Fitting a minibinder to a helix-turn-helix regulator

Our starting design is a 63-residue minibinder with three helices, set against a helix-turn-helix transcriptional regulator from a Euryarchaeota archaeon.

The target sequence, possibly one domain of the protein: MGSTPVEPPVPIVPFKNCPIATSLGVLGRKWSLLIIRDIGWKRADRFNALLRTIPGLTPRMLALRLSELEDADMIHRVETHNSPKLVRWALTKKGEDIMPVLMRLVAFGSRWFPERIFEDERPRTLAEIYPENGGNHPWITGAPD

The starting binder: DDEDEDIDDYINYMAYEKYARLVKLLREEFGISDDDLDDENDELGDAIFNAIAAEVRAAMRQQ

Predicted complex (target, then binder):
Amino acid sequence: MGSTPVEPPVPIVPFKNCPIATSLGVLGRKWSLLIIRDIGWKRADRFNALLRTIPGLTPRMLALRLSELEDADMIHRVETHNSPKLVRWALTKKGEDIMPVLMRLVAFGSRWFPERIFEDERPRTLAEIYPENGGNHPWITGAPD
Amino acid sequence: DDEDEDIDDYINYMAYEKYARLVKLLREEFGISDDDLDDENDELGDAIFNAIAAEVRAAMRQQ
Repeated sequence: MGSTPVEPPVPIVPFKNCPIATSLGVLGRKWSLLIIRDIGWKRADRFNALLRTIPGLTPRMLALRLSELEDADMIHRVETHNSPKLVRWALTKKGEDIMPVLMRLVAFGSRWFPERIFEDERPRTLAEIYPENGGNHPWITGAPD
Repeated sequence: DDEDEDIDDYINYMAYEKYARLVKLLREEFGISDDDLDDENDELGDAIFNAIAAEVRAAMRQQ
């Protein structure tokens, strides 16, 4: 029973520019959040590994997205050796602040698109998906670092 | 095996750096925006990237 509509919050500080629109200027291009996802979940941290974990991503598009994310200080390079040069990507502190946003996308998708996400097509909450970590994990609570 | 993956990754990484410099030149000389470059179906752009990667690979064989 979603009985009473929630009144939108009102900021006590005026916005010169919308924070959502500003954030989408960095995050709203195709592939950007999926690249952050795979770096943040430690699924991939090298150029070719990102190509393997994100189907449909081409090397050219990955090059553009990495340049944009680095220029926005969302990711940074970590060299591991020089022969051959091996470069890994890691999230900056700014980039890590996106992980709670990705968890809210998990929650949204799991509630509203269960037919596409779960074999049994049942909707799930974050607590049902992450029972042990979901109560205290900073990505779930949204706690600031 | 690890050396081969490292070499393949290095080739694409070097192609990425060269492609990024090319994109910077296009933006500075022609005012091309990131939106102009952001076409997933840009077969010419993909071919340019792949040609750069092929040149990097060829240069490594001569060393």

The binder's first helix runs along the target from Arg46, Phe47 and Asn48, past Arg77, to Leu64. Its second helix and the following loop bring acidic side chains to the target's Arg29, Lys30 and Arg65, while its third helix meets target Phe47, Pro59 and Arg60. All structures and outcomes here are computed, so every statement about binding is a prediction from a model. Each trial mutates the incumbent, the best design so far.

What happens if we change glutamate 5 to methionine, aspartate 6 to glutamate, isoleucine 7 to methionine and aspartate 38 to asparagine? The predicted effect is negative. The three mutated residues in the first helix make no steady contact, and position 6 loses its salt bridge to target Arg46. Asn38 hydrogen-bonds to target Arg65 but, being neutral, gives up salt bridges to it and Arg29. Lost charge pairing is a plausible cause.

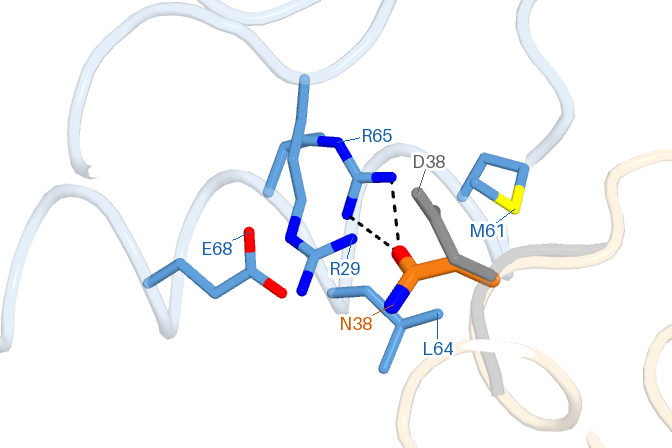
Aspartate 38 to asparagine near target Arg29 and Arg65, with the old side chain gray, the new one orange and target residues blue. Throughout, dashed lines are the polar contacts of just the one model drawn; the text follows the consensus of the predictions, so the two can differ.

How does the binder fare with aspartate 6 to glutamate and tyrosine 13 to arginine? The predicted loss is large, and no reliable complex emerges. Tyr13 normally hydrogen-bonds to target Arg77 and rests on Val87 and Trp89. An arginine there would bring like charges together, which may be the trouble, though Asp6 changes too.

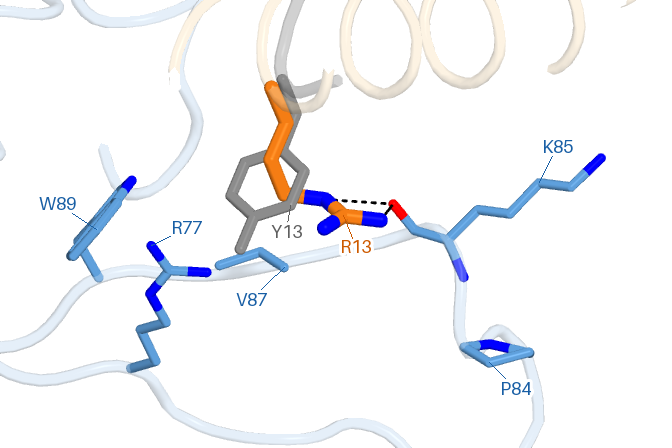
Tyrosine 13 to arginine, with target Arg77, Val87 and Trp89.

What about aspartate 9 to arginine, tyrosine 16 to phenylalanine, aspartate 34 to glutamate and aspartate 42 to leucine? The set is predicted to be very harmful, leaving the binder's placement uncertain. In the incumbent, Asp9 pairs with target Arg46 and accepts backbone hydrogen bonds from Phe47 and Asn48, a job ill suited to arginine. Phe16 would also lack the hydroxyl that reaches target Arg77. Positions 34 and 42 have little contact to lose.

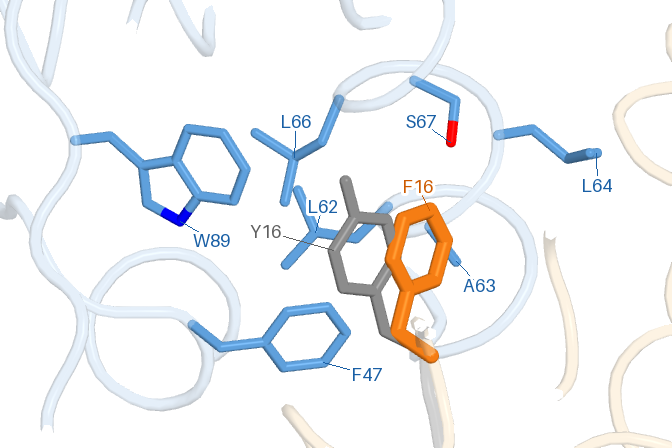
Tyrosine 16 to phenylalanine near target Phe47, Ala63 and Trp89, with the variant laid onto the earlier design's pose.

Where do leucine 37 to isoleucine and glycine 45 to lysine take us? They bring a large predicted loss. Ile37, in the second helix, keeps its backbone hydrogen bond to target Arg60 and adds contact with Leu64. Lys45, in the third, lies against that same arginine, where extra bulk and positive charge may be unwelcome.

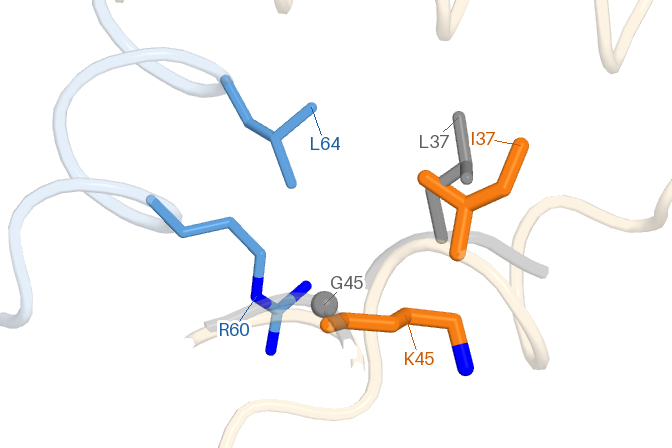
Leucine 37 to isoleucine and glycine 45 to lysine, with target Arg60 and Leu64.

What do alanine 20 to isoleucine and arginine 21 to glutamate do? The pair is predicted to be helpful and gives us a new incumbent. Ala20 only grazes target Ser67, whereas Ile20 settles against Ala63, Leu64 and Ser67, apparently filling a largely nonpolar gap between helices. Position 21 makes no steady contact either way, but removing positive charge could also suit this basic surface.

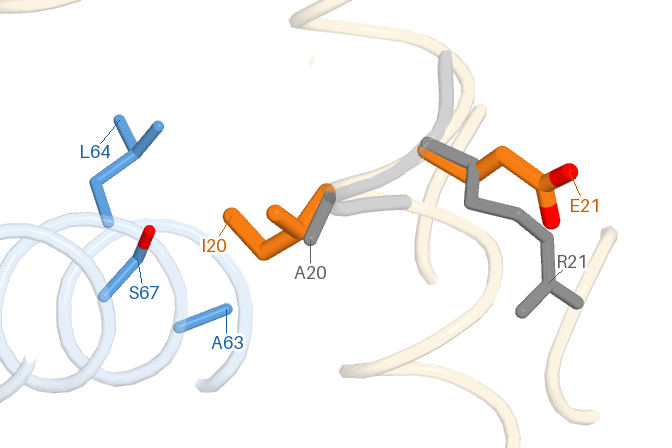
Alanine 20 to isoleucine and arginine 21 to glutamate, with target Ala63, Leu64 and Ser67.

With those two carried forward, what comes of aspartate 6 to isoleucine and aspartate 42 to asparagine? They are predicted to be harmless, with no real gain, so the incumbent stays. Position 6 trades its contacts with target Arg46 and Leu86 for one with Pro84, and Asn42 rests on target Arg60. The salt bridge from position 6 therefore looks replaceable.

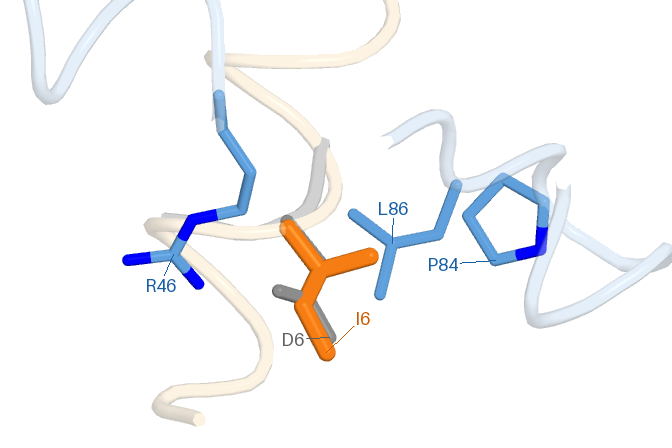
Aspartate 6 to isoleucine, with target Arg46, Pro84 and Leu86.

And if we try aspartate 1 to methionine with leucine 37 to valine? The predicted effect is neutral, and neither is kept. Met1 finds no steady partner. Val37 holds the backbone bond to target Arg60 and touches Leu64, just as isoleucine did, which casts more suspicion on Lys45 in that earlier trial.

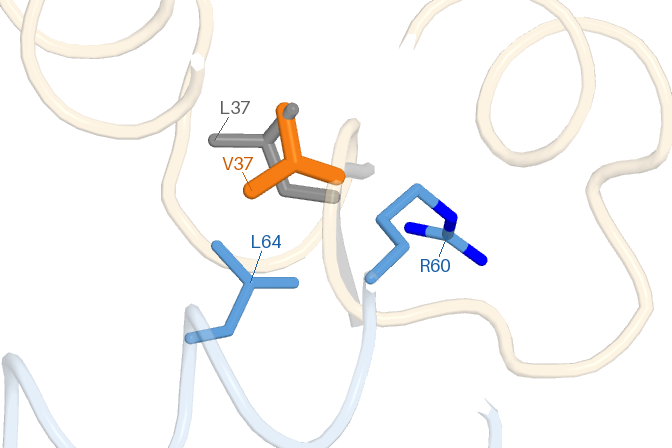
Leucine 37 to valine, with target Arg60 and Leu64.

What follows from asparagine 12 to aspartate and isoleucine 20 to alanine? A large loss is predicted. Ala20 gives up the packing against target Ala63, Leu64 and Ser67, and the binder's Tyr16 slips off target Leu66 and Arg77. Asp12 keeps its contacts with target Phe47 and Asn48. This supports a role for Ile20, although the new charge at 12 may carry its own cost.

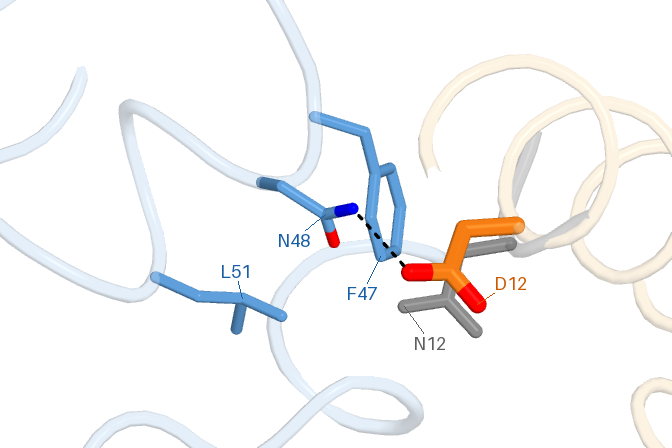
Asparagine 12 to aspartate, with target Phe47 and Asn48.

How should we judge aspartate 8 to serine, glutamate 40 to aspartate, aspartate 42 to asparagine and glycine 45 to aspartate? The predicted effect is strongly negative. Ser8 still hydrogen-bonds to target Asn48, and Asp40 keeps the salt bridge to target Lys30 while exchanging Met61 for Trp31, so the contacts explain little. Asp45 presses on target Arg60. Since both charges at 45 have now accompanied large losses, there may be little room for a side chain.

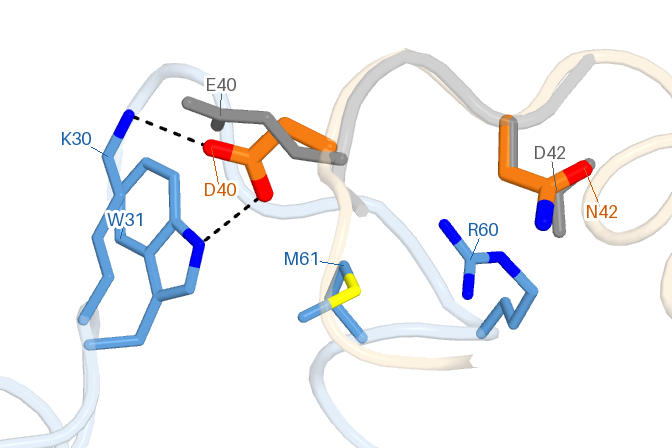
Glutamate 40 to aspartate and aspartate 42 to asparagine, with target Lys30, Trp31, Arg60 and Met61.

What is the result of tyrosine 19 to isoleucine and aspartate 38 to valine? They are predicted to be very harmful, and the model cannot place the binder reliably. Isoleucine lacks the broad ring that Tyr19 lays over target Arg60 and Leu64, and valine cannot form Asp38's salt bridges to target Arg29 and Arg65. Either could be responsible.

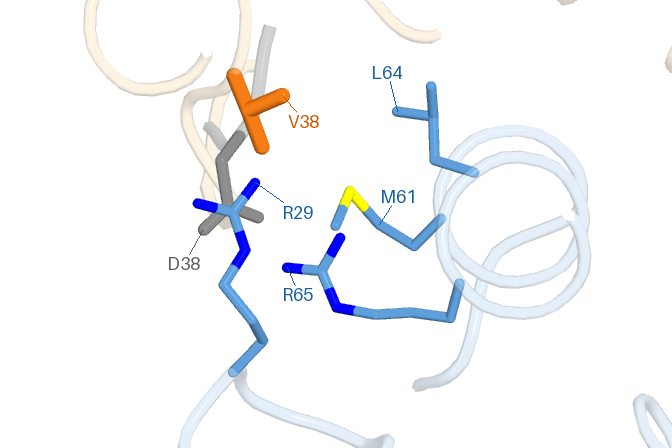
Aspartate 38 to valine, with target Arg29 and Arg65.

What do we get from glutamate 5 to aspartate and tyrosine 13 to isoleucine? We get a predicted loss. Asp5 merely brushes target Asn48. Ile13 touches more of the target, adding Phe47 and Trp89, but cannot hydrogen-bond to Arg77, and the binder's Tyr16 loses its bond to that arginine too. Extra nonpolar contact seems not to repay the polar loss.

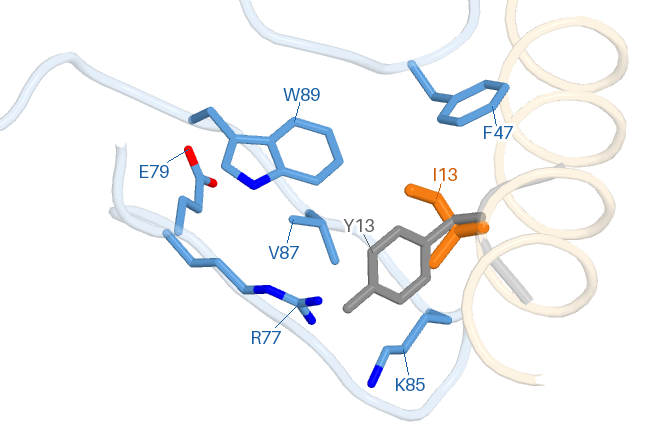
Tyrosine 13 to isoleucine, with target Phe47, Arg77, Val87 and Trp89.

Suppose we combine aspartate 9 to valine, valine 23 to leucine, glutamate 40 to methionine and aspartate 46 to glutamine? The predicted loss is severe, with no dependable bound arrangement. Position 23 only skims target Leu64, but the other mutations remove the acids that pair with target Arg46, Lys30 and Arg60. Losing all three probably matters, though we cannot divide the blame.

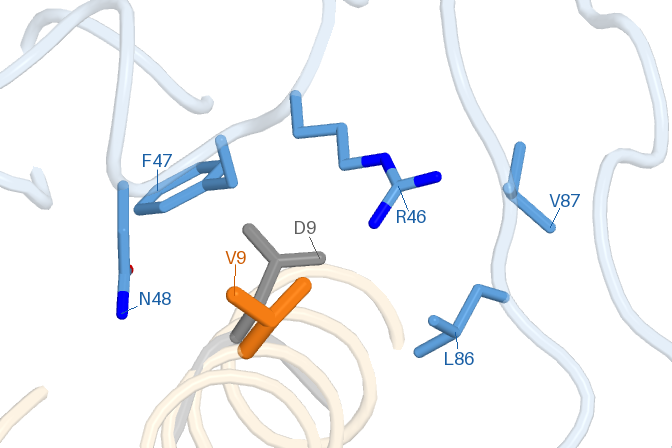
Aspartate 9 to valine, with target Arg46, Phe47 and Asn48.

How do aspartate 39 to tryptophan and glutamate 40 to tyrosine work out? Their predicted effect is heavily negative. Neither new ring in this loop holds steady contact. The backbone bond from 39 to target Arg60 disappears, as do Glu40's salt bridge to target Lys30 and packing on Met61. The binder's Asp42 picks up a salt bridge to target Arg60, apparently too little compensation.

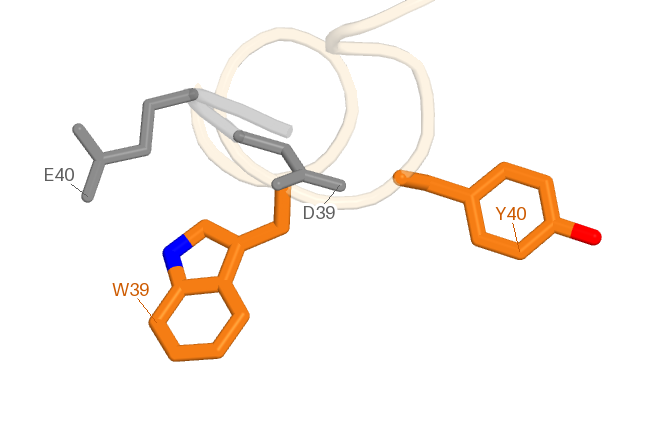
Aspartate 39 to tryptophan and glutamate 40 to tyrosine, with the old binder laid onto the new pose and no target residue near enough to draw.

What of aspartate 6 to alanine together with phenylalanine 49 to alanine? Here a large loss is predicted. Ala6 drops the salt bridge to target Arg46, which already looked replaceable. Ala49 still touches target Arg60 but no longer reaches Phe47 or Pro59, so the missing ring on the third helix is the likelier cause.

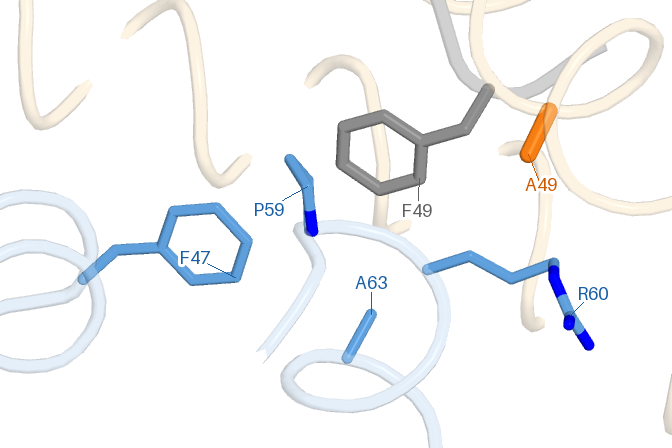
Phenylalanine 49 to alanine, with target Phe47, Pro59 and Arg60.

What happens with tyrosine 13 to glycine, isoleucine 20 to phenylalanine, leucine 37 to serine and phenylalanine 49 to tyrosine? The combination is predicted to be very harmful and yields no trustworthy complex. Glycine removes the side chain that meets target Arg77 and may weaken the helix. Phe20 could crowd target Ala63 and Leu64, Ser37 could loosen the binder's fold, and Tyr49 adds a hydroxyl near target Phe47. None is tested alone.

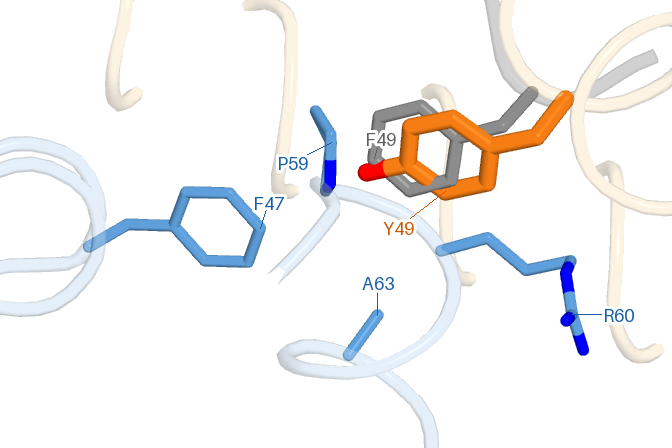
Phenylalanine 49 to tyrosine, with target Phe47, Pro59 and Arg60.

What about aspartate 1 to methionine, aspartate 6 to isoleucine, tyrosine 16 to alanine and isoleucine 52 to leucine? This is a predicted gain, and all four pass into the new incumbent. Met1 now lies on target Arg46 and Leu86, and Ile6 on Pro84, while Leu52 has no steady target contact. Ala16 keeps target Phe47 and Ala63 but gives up Leu66, Arg77 and Trp89; the binder's Tyr13 now packs against Arg77. Perhaps a smaller residue lets the helix seat better. However, Met1 and Ile6, previously seen in separate neutral trials, may also cooperate.

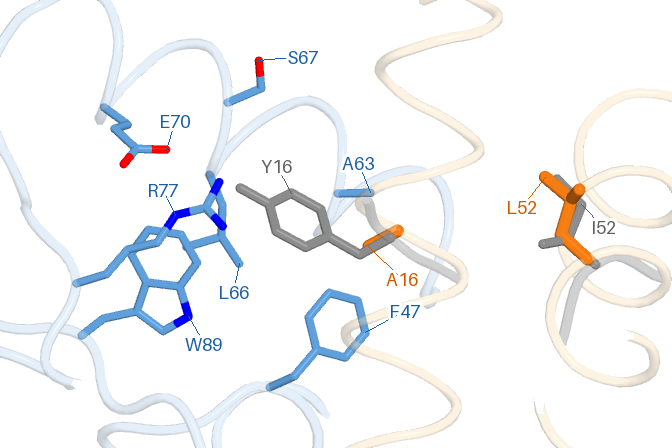
Tyrosine 16 to alanine and isoleucine 52 to leucine, with target Phe47, Ala63, Arg77 and Trp89.

Where do aspartate 9 to alanine, tyrosine 10 to lysine, tyrosine 19 to isoleucine and aspartate 38 to glutamine leave us? The predicted effect is strongly negative, and the binding position becomes uncertain. Ala9 cannot accept the backbone hydrogen bonds from target Phe47 and Asn48, and Lys10 would put positive charge beside target Lys85. The ring over target Leu64 and the acid between Arg29 and Arg65 also go, so several causes are possible.

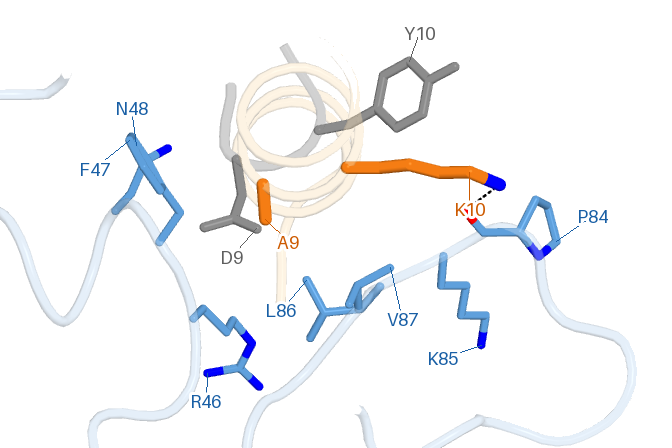
Aspartate 9 to alanine and tyrosine 10 to lysine, with target Phe47, Asn48, Pro84 and Lys85.

What is the effect of aspartate 34 to phenylalanine and aspartate 42 to glutamate? They are predicted to be harmful. Glu42 gains a salt bridge to target Arg60, but the backbone bonds from binder residues 37 and 39 to that arginine vanish. Position 34 also loses its backbone bond to target Arg29. One new charge pair seems a poor exchange for that network.

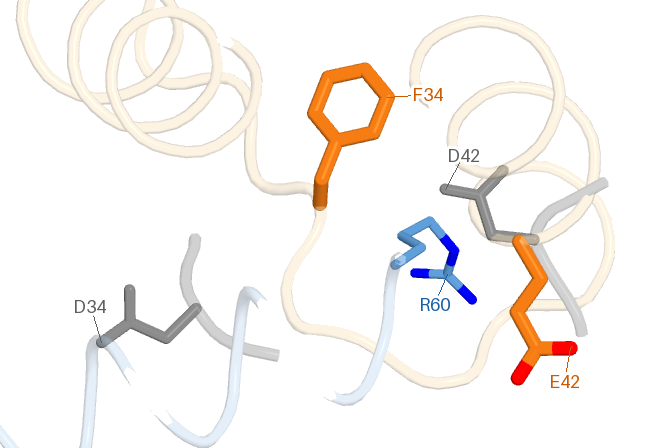
Aspartate 34 to phenylalanine and aspartate 42 to glutamate near target Arg60, with the old binder laid onto the new pose.

And methionine 1 to alanine with tyrosine 13 to tryptophan? The outcome is a predicted loss. Ala1 lets go of target Arg46 and Leu86. Trp13 spreads onto target Phe47 and Trp89 but, like isoleucine before it, lacks the hydrogen bond to Arg77. Both mutations may contribute.

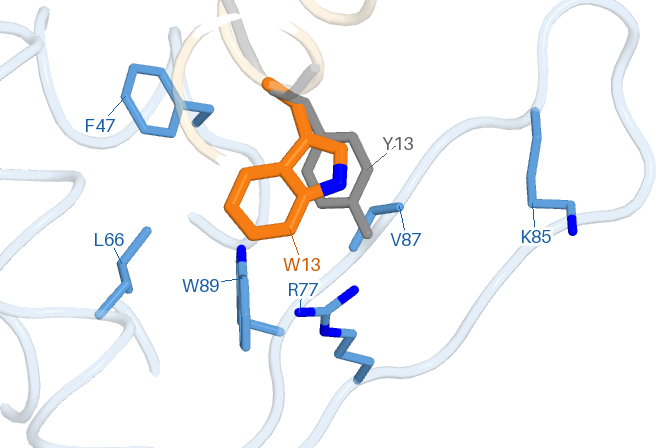
Tyrosine 13 to tryptophan, with target Phe47, Arg77, Val87 and Trp89.

The best design overall thus carries Met1, Ile6, Ala16, Ile20, Glu21 and Leu52. It is predicted to bind far better than the start, with a confidently modelled interface.

Its sequence: MDEDEIIDDYINYMAAEKYIELVKLLREEFGISDDDLDDENDELGDAIFNALAAEVRAAMRQQ

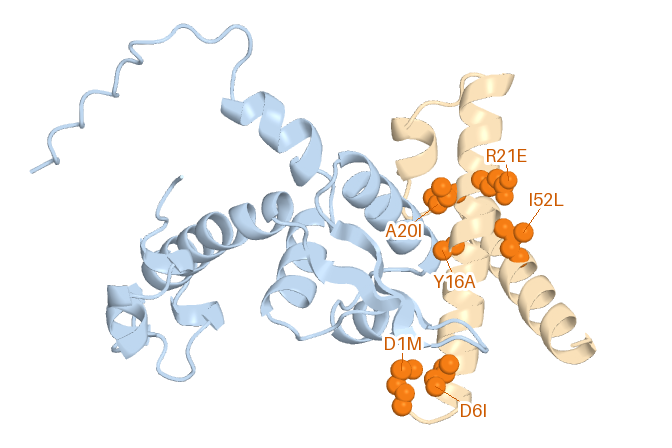
The final complex, with the target pale blue, the binder pale orange and side chains that differ from the start as orange spheres.

So what does this target want? Remembering that the mutations all came in groups, the predictions favor a nonpolar center with well-placed polar partners around it. In the center, that means isoleucine at binder position 20 against target Ala63 and Leu64, phenylalanine at 49 against target Phe47 and Pro59, and tyrosine at 19 over target Arg60 and Leu64. Alanine suffices at 16, and nonpolar residues at 1 and 6 fit near target Leu86 and Pro84.

Around that center, the predictions favor Asp9 at the backbone of target Phe47 and Asn48, Tyr13 hydrogen-bonded to target Arg77, and acids at 38, 40 and 46 facing target Arg29 and Arg65, Lys30, and Arg60 respectively. They argue against positive charges facing these basic patches, charged replacements for Gly45, and bulky rings at 34, 39 and 40, where backbone bonds and a salt bridge appear to hold the binder in place.